# Nanobody variants against a bacterial toxin 44 domain-containing protein

Target sequence: MAVPLMPPGVSTLENMAISQSKRIHLKPGSAFAYSWFESQVRAAGPWSYKKQRRQYEAFGNFNYGATGTVLGIPENVLLRAAGVAQTIARTTRPDFGSWWGGEPFGDDPRDQYWIRRGIEYAISQGH

Starting nanobody, numbered sequentially along the chain: EVQLVESGGGVVQPGGSLRLSCAASGFTLSTNLLYWYRQAAGIERELIAAIFFNGIKSYVDSVKGRFTISRDNSENTMYLQMNSLRAEDTGLYYCARKEIDLRRDDYPPGPSSWGQGTLVTVSS

Backbone model:
Amino acid sequence: MAVPLMPPGVSTLENMAISQSKRIHLKPGSAFAYSWFESQVRAAGPWSYKKQRRQYEAFGNFNYGATGTVLGIPENVLLRAAGVAQTIARTTRPDFGSWWGGEPFGDDPRDQYWIRRGIEYAISQGH
Amino acid sequence: EVQLVESGGGVVQPGGSLRLSCAASGFTLSTNLLYWYRQAAGIERELIAAIFFNGIKSYVDSVKGRFTISRDNSENTMYLQMNSLRAEDTGLYYCARKEIDLRRDDYPPGPSSWGQGTLVTVSS
């Protein structure tokens, strides 16, 4: 499985290890775990890589899927939450569907693709 | 004082095996994330294997199935078993640690400390 272009010095495996550390201490599914994760991946957060450079957009979505999976967030929650963010930012389109409906849940299909690849990567690593 | 000392590097033919060791001091392996990195000539260091706090071992795809990371907490030592070695595995191999403070919300990328590296050469 190909990992997309990462920023220098950044590693998905390191970010996943940080997520796993928080999971041990922030009970899976807790408001604290979700709040911490949101603070990492939101716009201007430390794991919002597309804000750094457009060439890292694929990696940003990949990392979101991988780190969220390690934290214990179910796949459908990760995918639909991305559609909610797209809808709130007014960047969704009619052919993207709706976050409460079917794929791609109101999100750009390319973003959904990389999120799924990140989820699969984490599962393949034993998470 | 934190120290990481790698050993076990050498010259091996393709298809061969090597076992690297990383002797740690100044911290316990149970309170730090542990990694192996490698660096080929002219390329940035690449994280290749990690042990997570819950014991899960993770690898980049280029080494998965061939390399095995492990640790012995009683000896404060981490290992990398490298099998089915290829010419592309040639490089300097570093052990590294990252201290995790659960009160922090974010961490700068990269390890807190590094070993000196041990050279692995895969050549016929």

All structures and binding effects here come from computation, and none is measured.

## Round 1: K98R and R104P

Does the K98R/R104P variant show higher affinity than the starting design? No, its predicted affinity is lower.

In the binder's CDR3 loop, K98 starts out forming a salt bridge with target E14 and resting against I18 on the same helix, while the R104 backbone hydrogen-bonds to target K22. The variant cannot be placed reliably. Arginine's broader tip may fit poorly, or proline may constrain the loop. The starting sequence remains the working design.

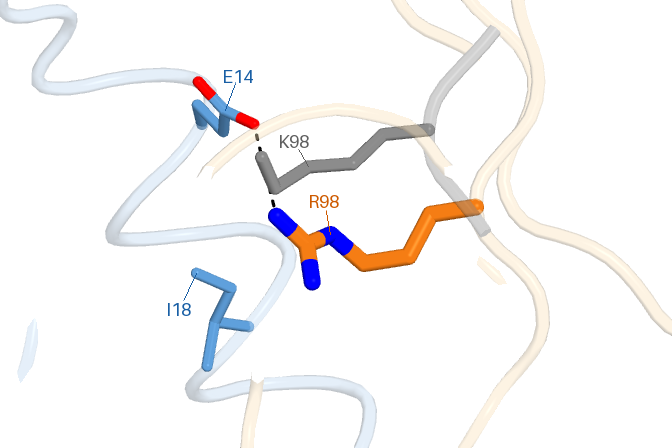
K98R beside target E14 and I18, with the old side chain gray, the new one orange and target residues blue. Here and below, any dashes link polar atoms that lie close in one sampled model; some don't hold up in repeat predictions, and the text doesn't count them.

## Round 2: Y35R and Y59F

Is there any binding benefit from Y35R with Y59F? None, the pair is a predicted liability.

Y35 in CDR1 lies against target E14 and hydrogen-bonds to it. Y59 in CDR2 bonds to target Q125 through its backbone, which phenylalanine could also do. Losing the ring at 35 is therefore a plausible cost, though the new contacts are uncertain.

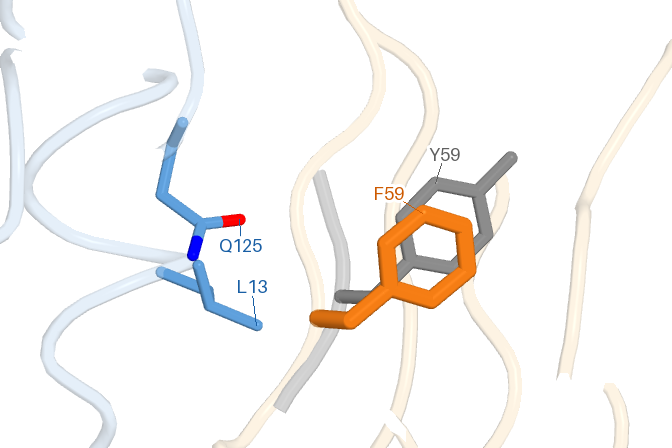
Y59F with target L13 and Q125.

## Round 3: Y35H and S58D

Does the Y35H/S58D variant hold onto the target as well as before? No, it is predicted to hold on less well.

Binder S58 touches target L13 and hydrogen-bonds to target Q125. Aspartate would bring a charge beside that leucine, while histidine offers target E14 a smaller, more polar ring. Without a dependable structure, either explanation is tentative.

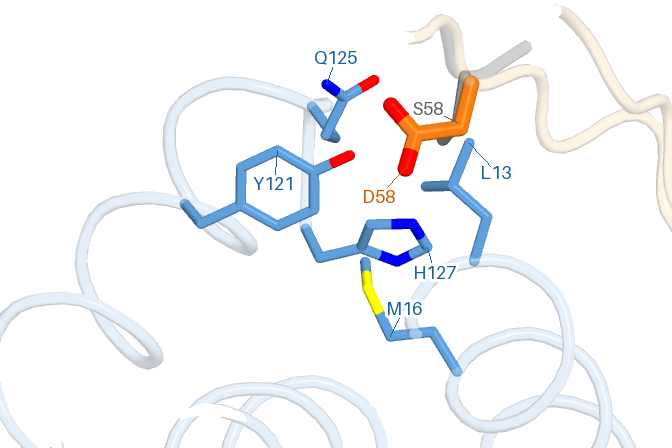
S58D, overlaid on the working design's pose, near target L13, Y121 and Q125.

## Round 4: I56F and Y107F

Do I56F and Y107F enhance affinity over the working design? No, computed affinity is diminished.

Binder I56 meets target H127, and binder Y107 meets target I18. The variant's position is unresolved, but a rigid ring may crowd position 56, and phenylalanine at 107 has no side-chain group for hydrogen bonding.

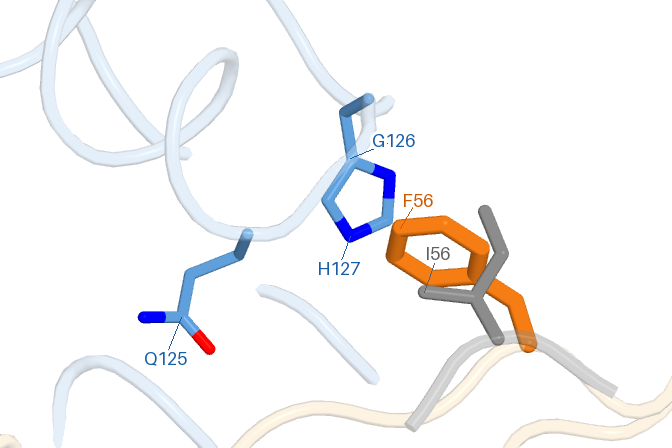
I56F beside target Q125, G126 and H127.

## Round 5: F52Y and N54H

Does binding gain anything from F52Y and N54H? No, it is expected to suffer.

Binder F52 nestles among target M16, A17, Q20 and H127, and binder N54 also touches Q20. Both mutations add bulk around that glutamine, so crowding is possible, although no reliable structure shows it.

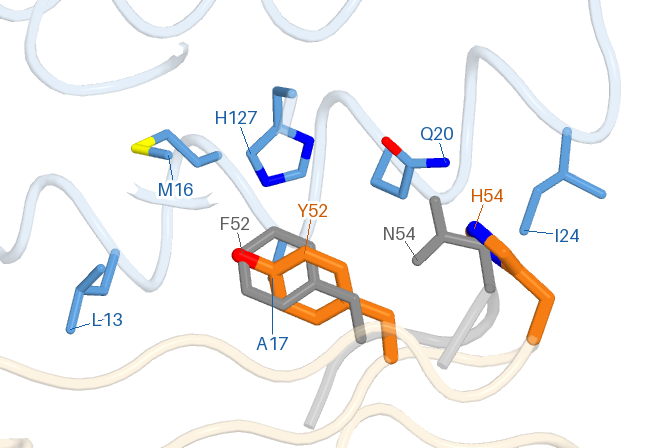
F52Y and N54H with target M16, A17, Q20 and H127.

## Round 6: R104E and D106R

Does the R104E/D106R variant still hold the target as well? Yes, and even better in the prediction.

Binder E104 keeps the backbone bond to target K22, and R106 rests on target P46 as the aspartate did. Binder Y107 gains packing and a hydrogen bond with K22, and the N54 backbone bonds to target Q20, while Y35 loses its packing on target E14.

An acid may suit the neighbourhood of K22 better than arginine does. However, R106 sits near the like charge of target R42, so charge matching cannot explain everything. Both mutations enter the working design.

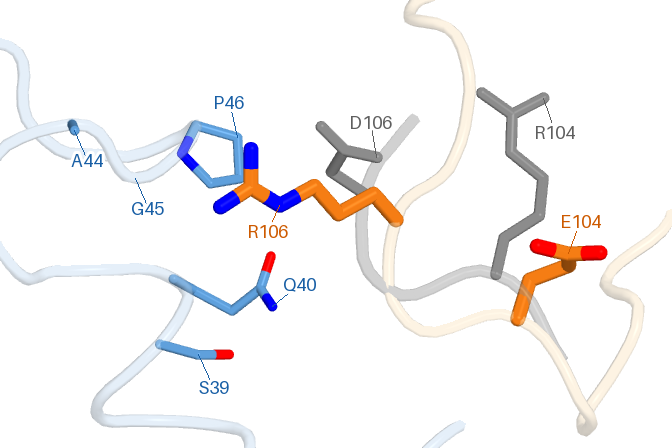
D106R and R104E with target S39, Q40 and P46.

## Round 7: Y59S and K98Y

Is affinity enhanced by Y59S and K98Y? No, predicted affinity falls sharply.

Tyrosine cannot replace the salt bridge from binder K98 to target E14. Serine could preserve the backbone bond from position 59 to target Q125, making the lost charge the likelier cause, though the variant has no trustworthy placement.

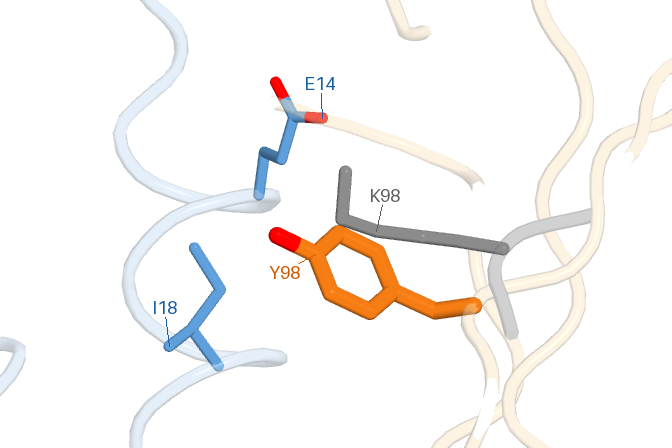
K98Y beside target E14 and I18.

## Round 8: L33T and Y59Q

Is there any benefit from L33T with Y59Q? None, they are a large predicted liability.

L33 in CDR1 covers the small, nonpolar A17 on the target helix. Shorter, more polar threonine may cover it poorly, and glutamine may disturb the binder backbone that meets target Q125. The modelled complex is too uncertain to decide.

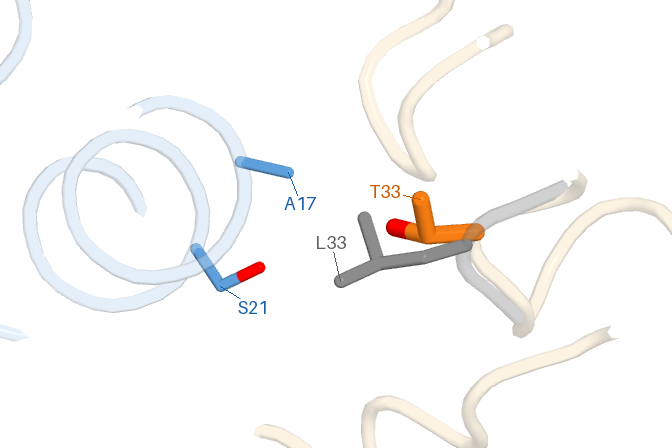
L33T, overlaid on the working design's pose, with target A17 and S21.

## Round 9: I100N and L102Q

Does the binder keep its grip with I100N and L102Q? No, its computed grip is far weaker.

In CDR3, I100 touches target S21, while L102 leans on target H25 and bonds through its backbone to target K22. No clear binding arrangement emerges. Polar amides are costlier to shield from water, which may make them poor substitutes here.

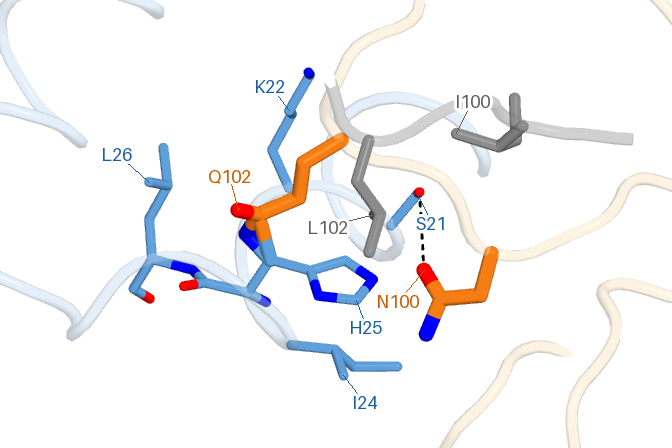
L102Q and I100N near target S21, K22, I24 and H25.

## Round 10: F53T and D105H

Does the F53T/D105H variant improve on the working design's affinity? No, modelled affinity is greatly diminished.

Binder F53 covers target S21 and I24, with a backbone bond to Q20. Binder D105 lies against target W36, with backbone bonds to W36 and Q40. The new geometry is unknown, but threonine may offer too little nonpolar surface, or histidine may reshape CDR3.

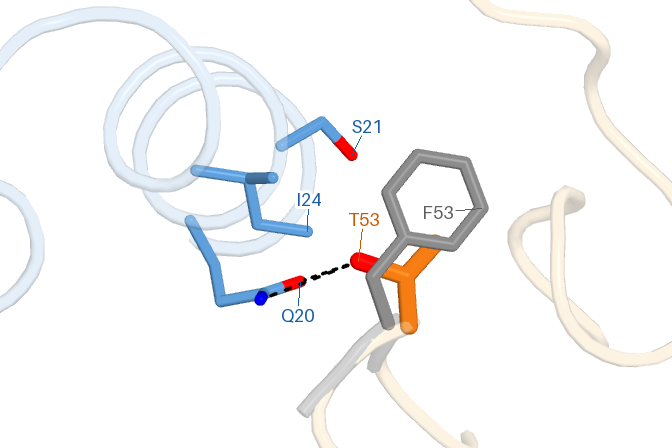
F53T with target Q20, S21 and I24.

## Round 11: K98F and Y107E

Do K98F and Y107E bring a binding benefit? No, they carry a heavy predicted cost.

The pair removes the binder's salt bridge to target E14 and the ring that spans target I18 and K22. Glutamate could in principle pair with K22, but it is a poor partner for isoleucine. Where this variant sits remains unclear.

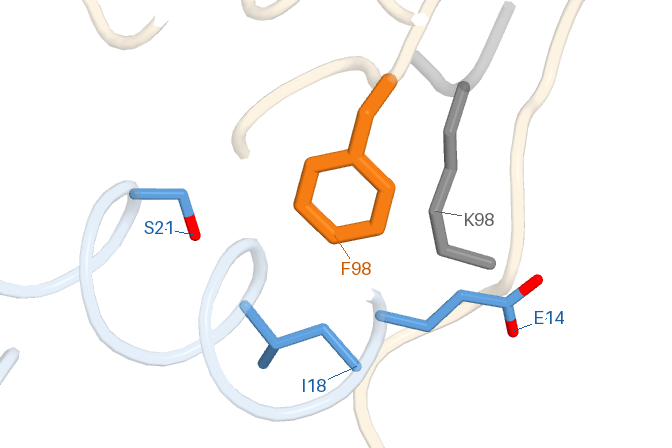
K98F beside target E14, I18 and S21.

## Round 12: F53N and P108K

Does the F53N/P108K variant hold on as well as the working design? No, its predicted hold is much poorer.

A small polar residue again replaces the binder's ring beside target I24. Binder P108 only grazes target E14, but its rigidity may support CDR3. Neither idea can be checked against a reliable structure.

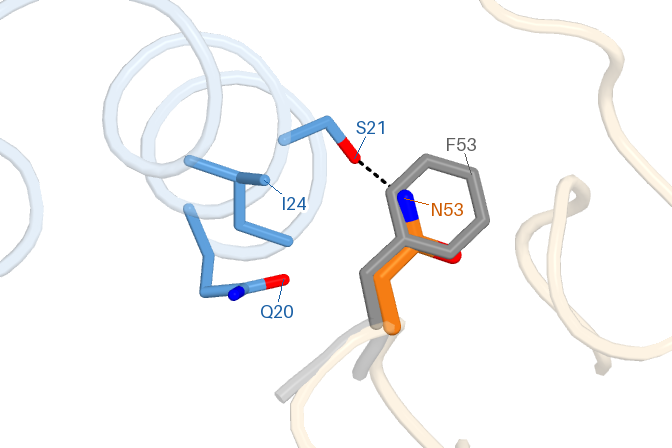
F53N with target Q20, S21 and I24.

## Round 13: F53L and I56M

Does the F53L/I56M variant show enhanced affinity? Yes, predicted affinity rises.

Binder L53 preserves phenylalanine's contacts with target Q20, S21 and I24. Set against threonine and asparagine, this suggests that nonpolar bulk matters more than a ring.

Binder M56 reaches target G126 as well as H127, perhaps because it can flex where phenylalanine cannot. Binder Y35 now both packs against and bonds to target E14, and binder K64 gains a hydrogen bond to target S124. Both mutations are carried forward, with their separate shares unknown.

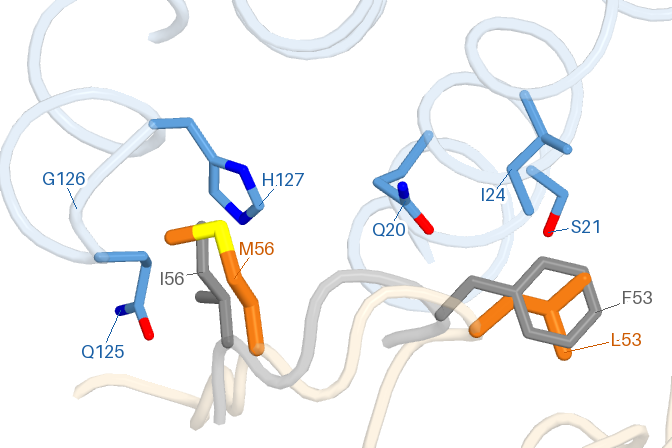
F53L and I56M with target S21, I24, G126 and H127.

## Round 14: F52A and K57T

Is there any binding benefit from F52A and K57T? Yes, a predicted benefit.

Binder A52 still touches target A17 and Q20 but gives up L13, M16 and H127. Where binder K57 only brushed target Q125, T57 makes a backbone bond to target H127.

Nearby, binder L53 shifts its backbone bond from target Q20 to S21 and leaves I24. Binder N54 trades its backbone bond for side-chain bonds to the backbone and side chain of Q20. A smaller residue at 52 may let CDR2 settle differently, which fits the loss with tyrosine, although T57 could also be responsible. The working design takes both.

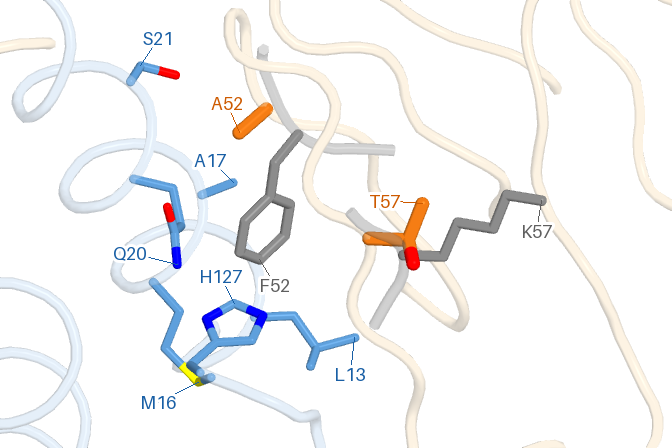
F52A and K57T near target A17, Q20, S21 and H127.

## Round 15: Y35P and L102K

Does the Y35P/L102K variant keep the same hold on the target? No, it is expected to hold on far less well.

Binder P35 makes no lasting contact, abandoning target E14. Binder L102 spans target S21, K22, I24 and H25, whereas lysine keeps only H25, and the backbone bond to K22 passes to binder D101. Backbone bonds from binder T57 to target H127 and from Y59 to target Y121 also disappear, suggesting a disturbance that reaches CDR2.

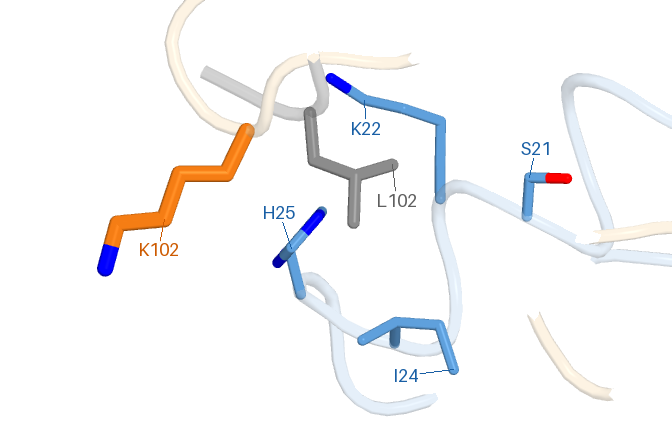
L102K with target S21, K22, I24 and H25.

## Round 16: L33V and G110F

Do L33V and G110F raise affinity? No, computed affinity drops steeply.

Valine, like threonine, shortens the binder side chain that reaches target A17. Binder G110 brings its backbone close enough to bond to target E14, possibly leaving no room for a ring. The variant cannot be positioned with confidence, so both reasons are inferences.

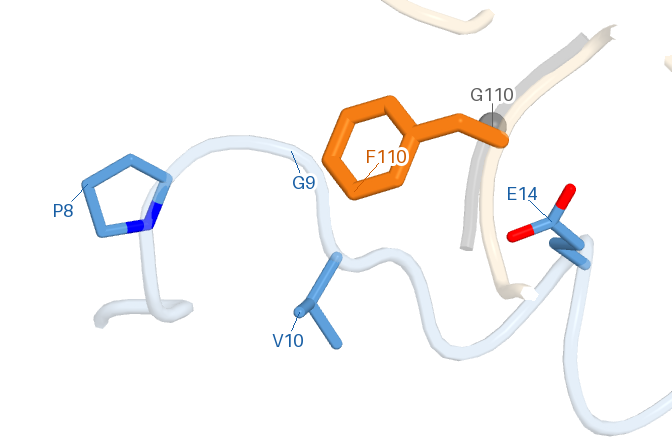
G110F, overlaid on the working design's pose, near target G9, V10 and E14.

## Round 17: Y35F and Y107H

Is anything gained from Y35F and Y107H? The prediction shows no real benefit and no harm.

Binder F35 loses the hydrogen bond to target E14 but stays against it, and binder K98 adds packing there. Binder H107 reproduces tyrosine's contacts with target I18 and K22, including the hydrogen bond. The hydroxyl at 35 thus seems dispensable in this pairing. The working design is unchanged.

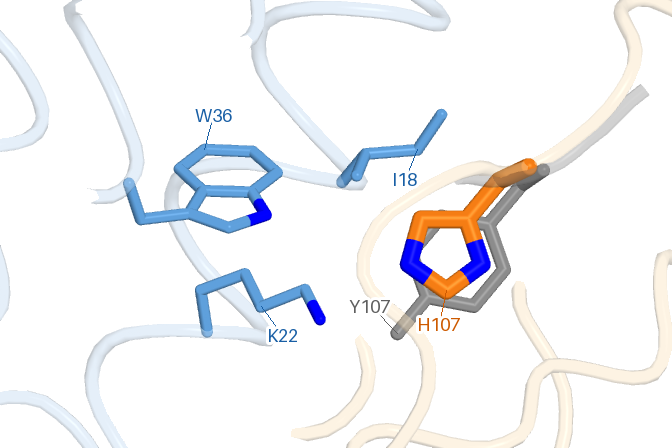
Y107H beside target I18, K22 and W36.

## What this target wants from a binder

The best design comes from round 14 and carries F52A, F53L, I56M, K57T, R104E and D106R. Its predicted binding is far better than the start's, and its interface is modelled with confidence.

Final sequence: EVQLVESGGGVVQPGGSLRLSCAASGFTLSTNLLYWYRQAAGIERELIAAIALNGMTSYVDSVKGRFTISRDNSENTMYLQMNSLRAEDTGLYYCARKEIDLREDRYPPGPSSWGQGTLVTVSS

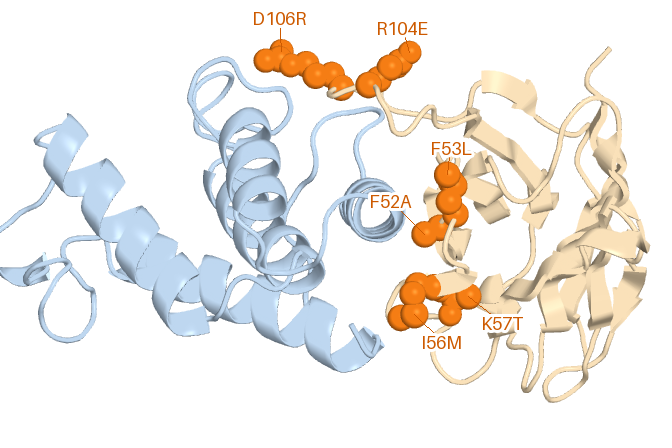
The final complex, with the target pale blue, the binder pale orange and side chains that differ from the start as orange spheres.

Because the mutations come in pairs, preferences at single positions are inferred. Around target E14, the predictions favor a binder with lysine at 98 for the salt bridge, tyrosine or phenylalanine at 35, and glycine at 110. Along the helical stretch from target A17 to H25, they favor leucines at binder positions 33, 53 and 102, plus a ring at 107 that can hydrogen-bond to target K22.

In CDR2, they favor small A52 together with T57, hydrogen-bonding N54 facing target Q20, and flexible M56 beside target H127. In CDR3, E104 and R106 are favored as a pair. Binder Y59 and D105 supply backbone bonds, and no tested replacement improves the prediction.

The predictions argue against replacing K98, shortening L33, removing the six-membered ring at 35, putting polar side chains at 53, 100 or 102, and adding bulk at 52 or 110.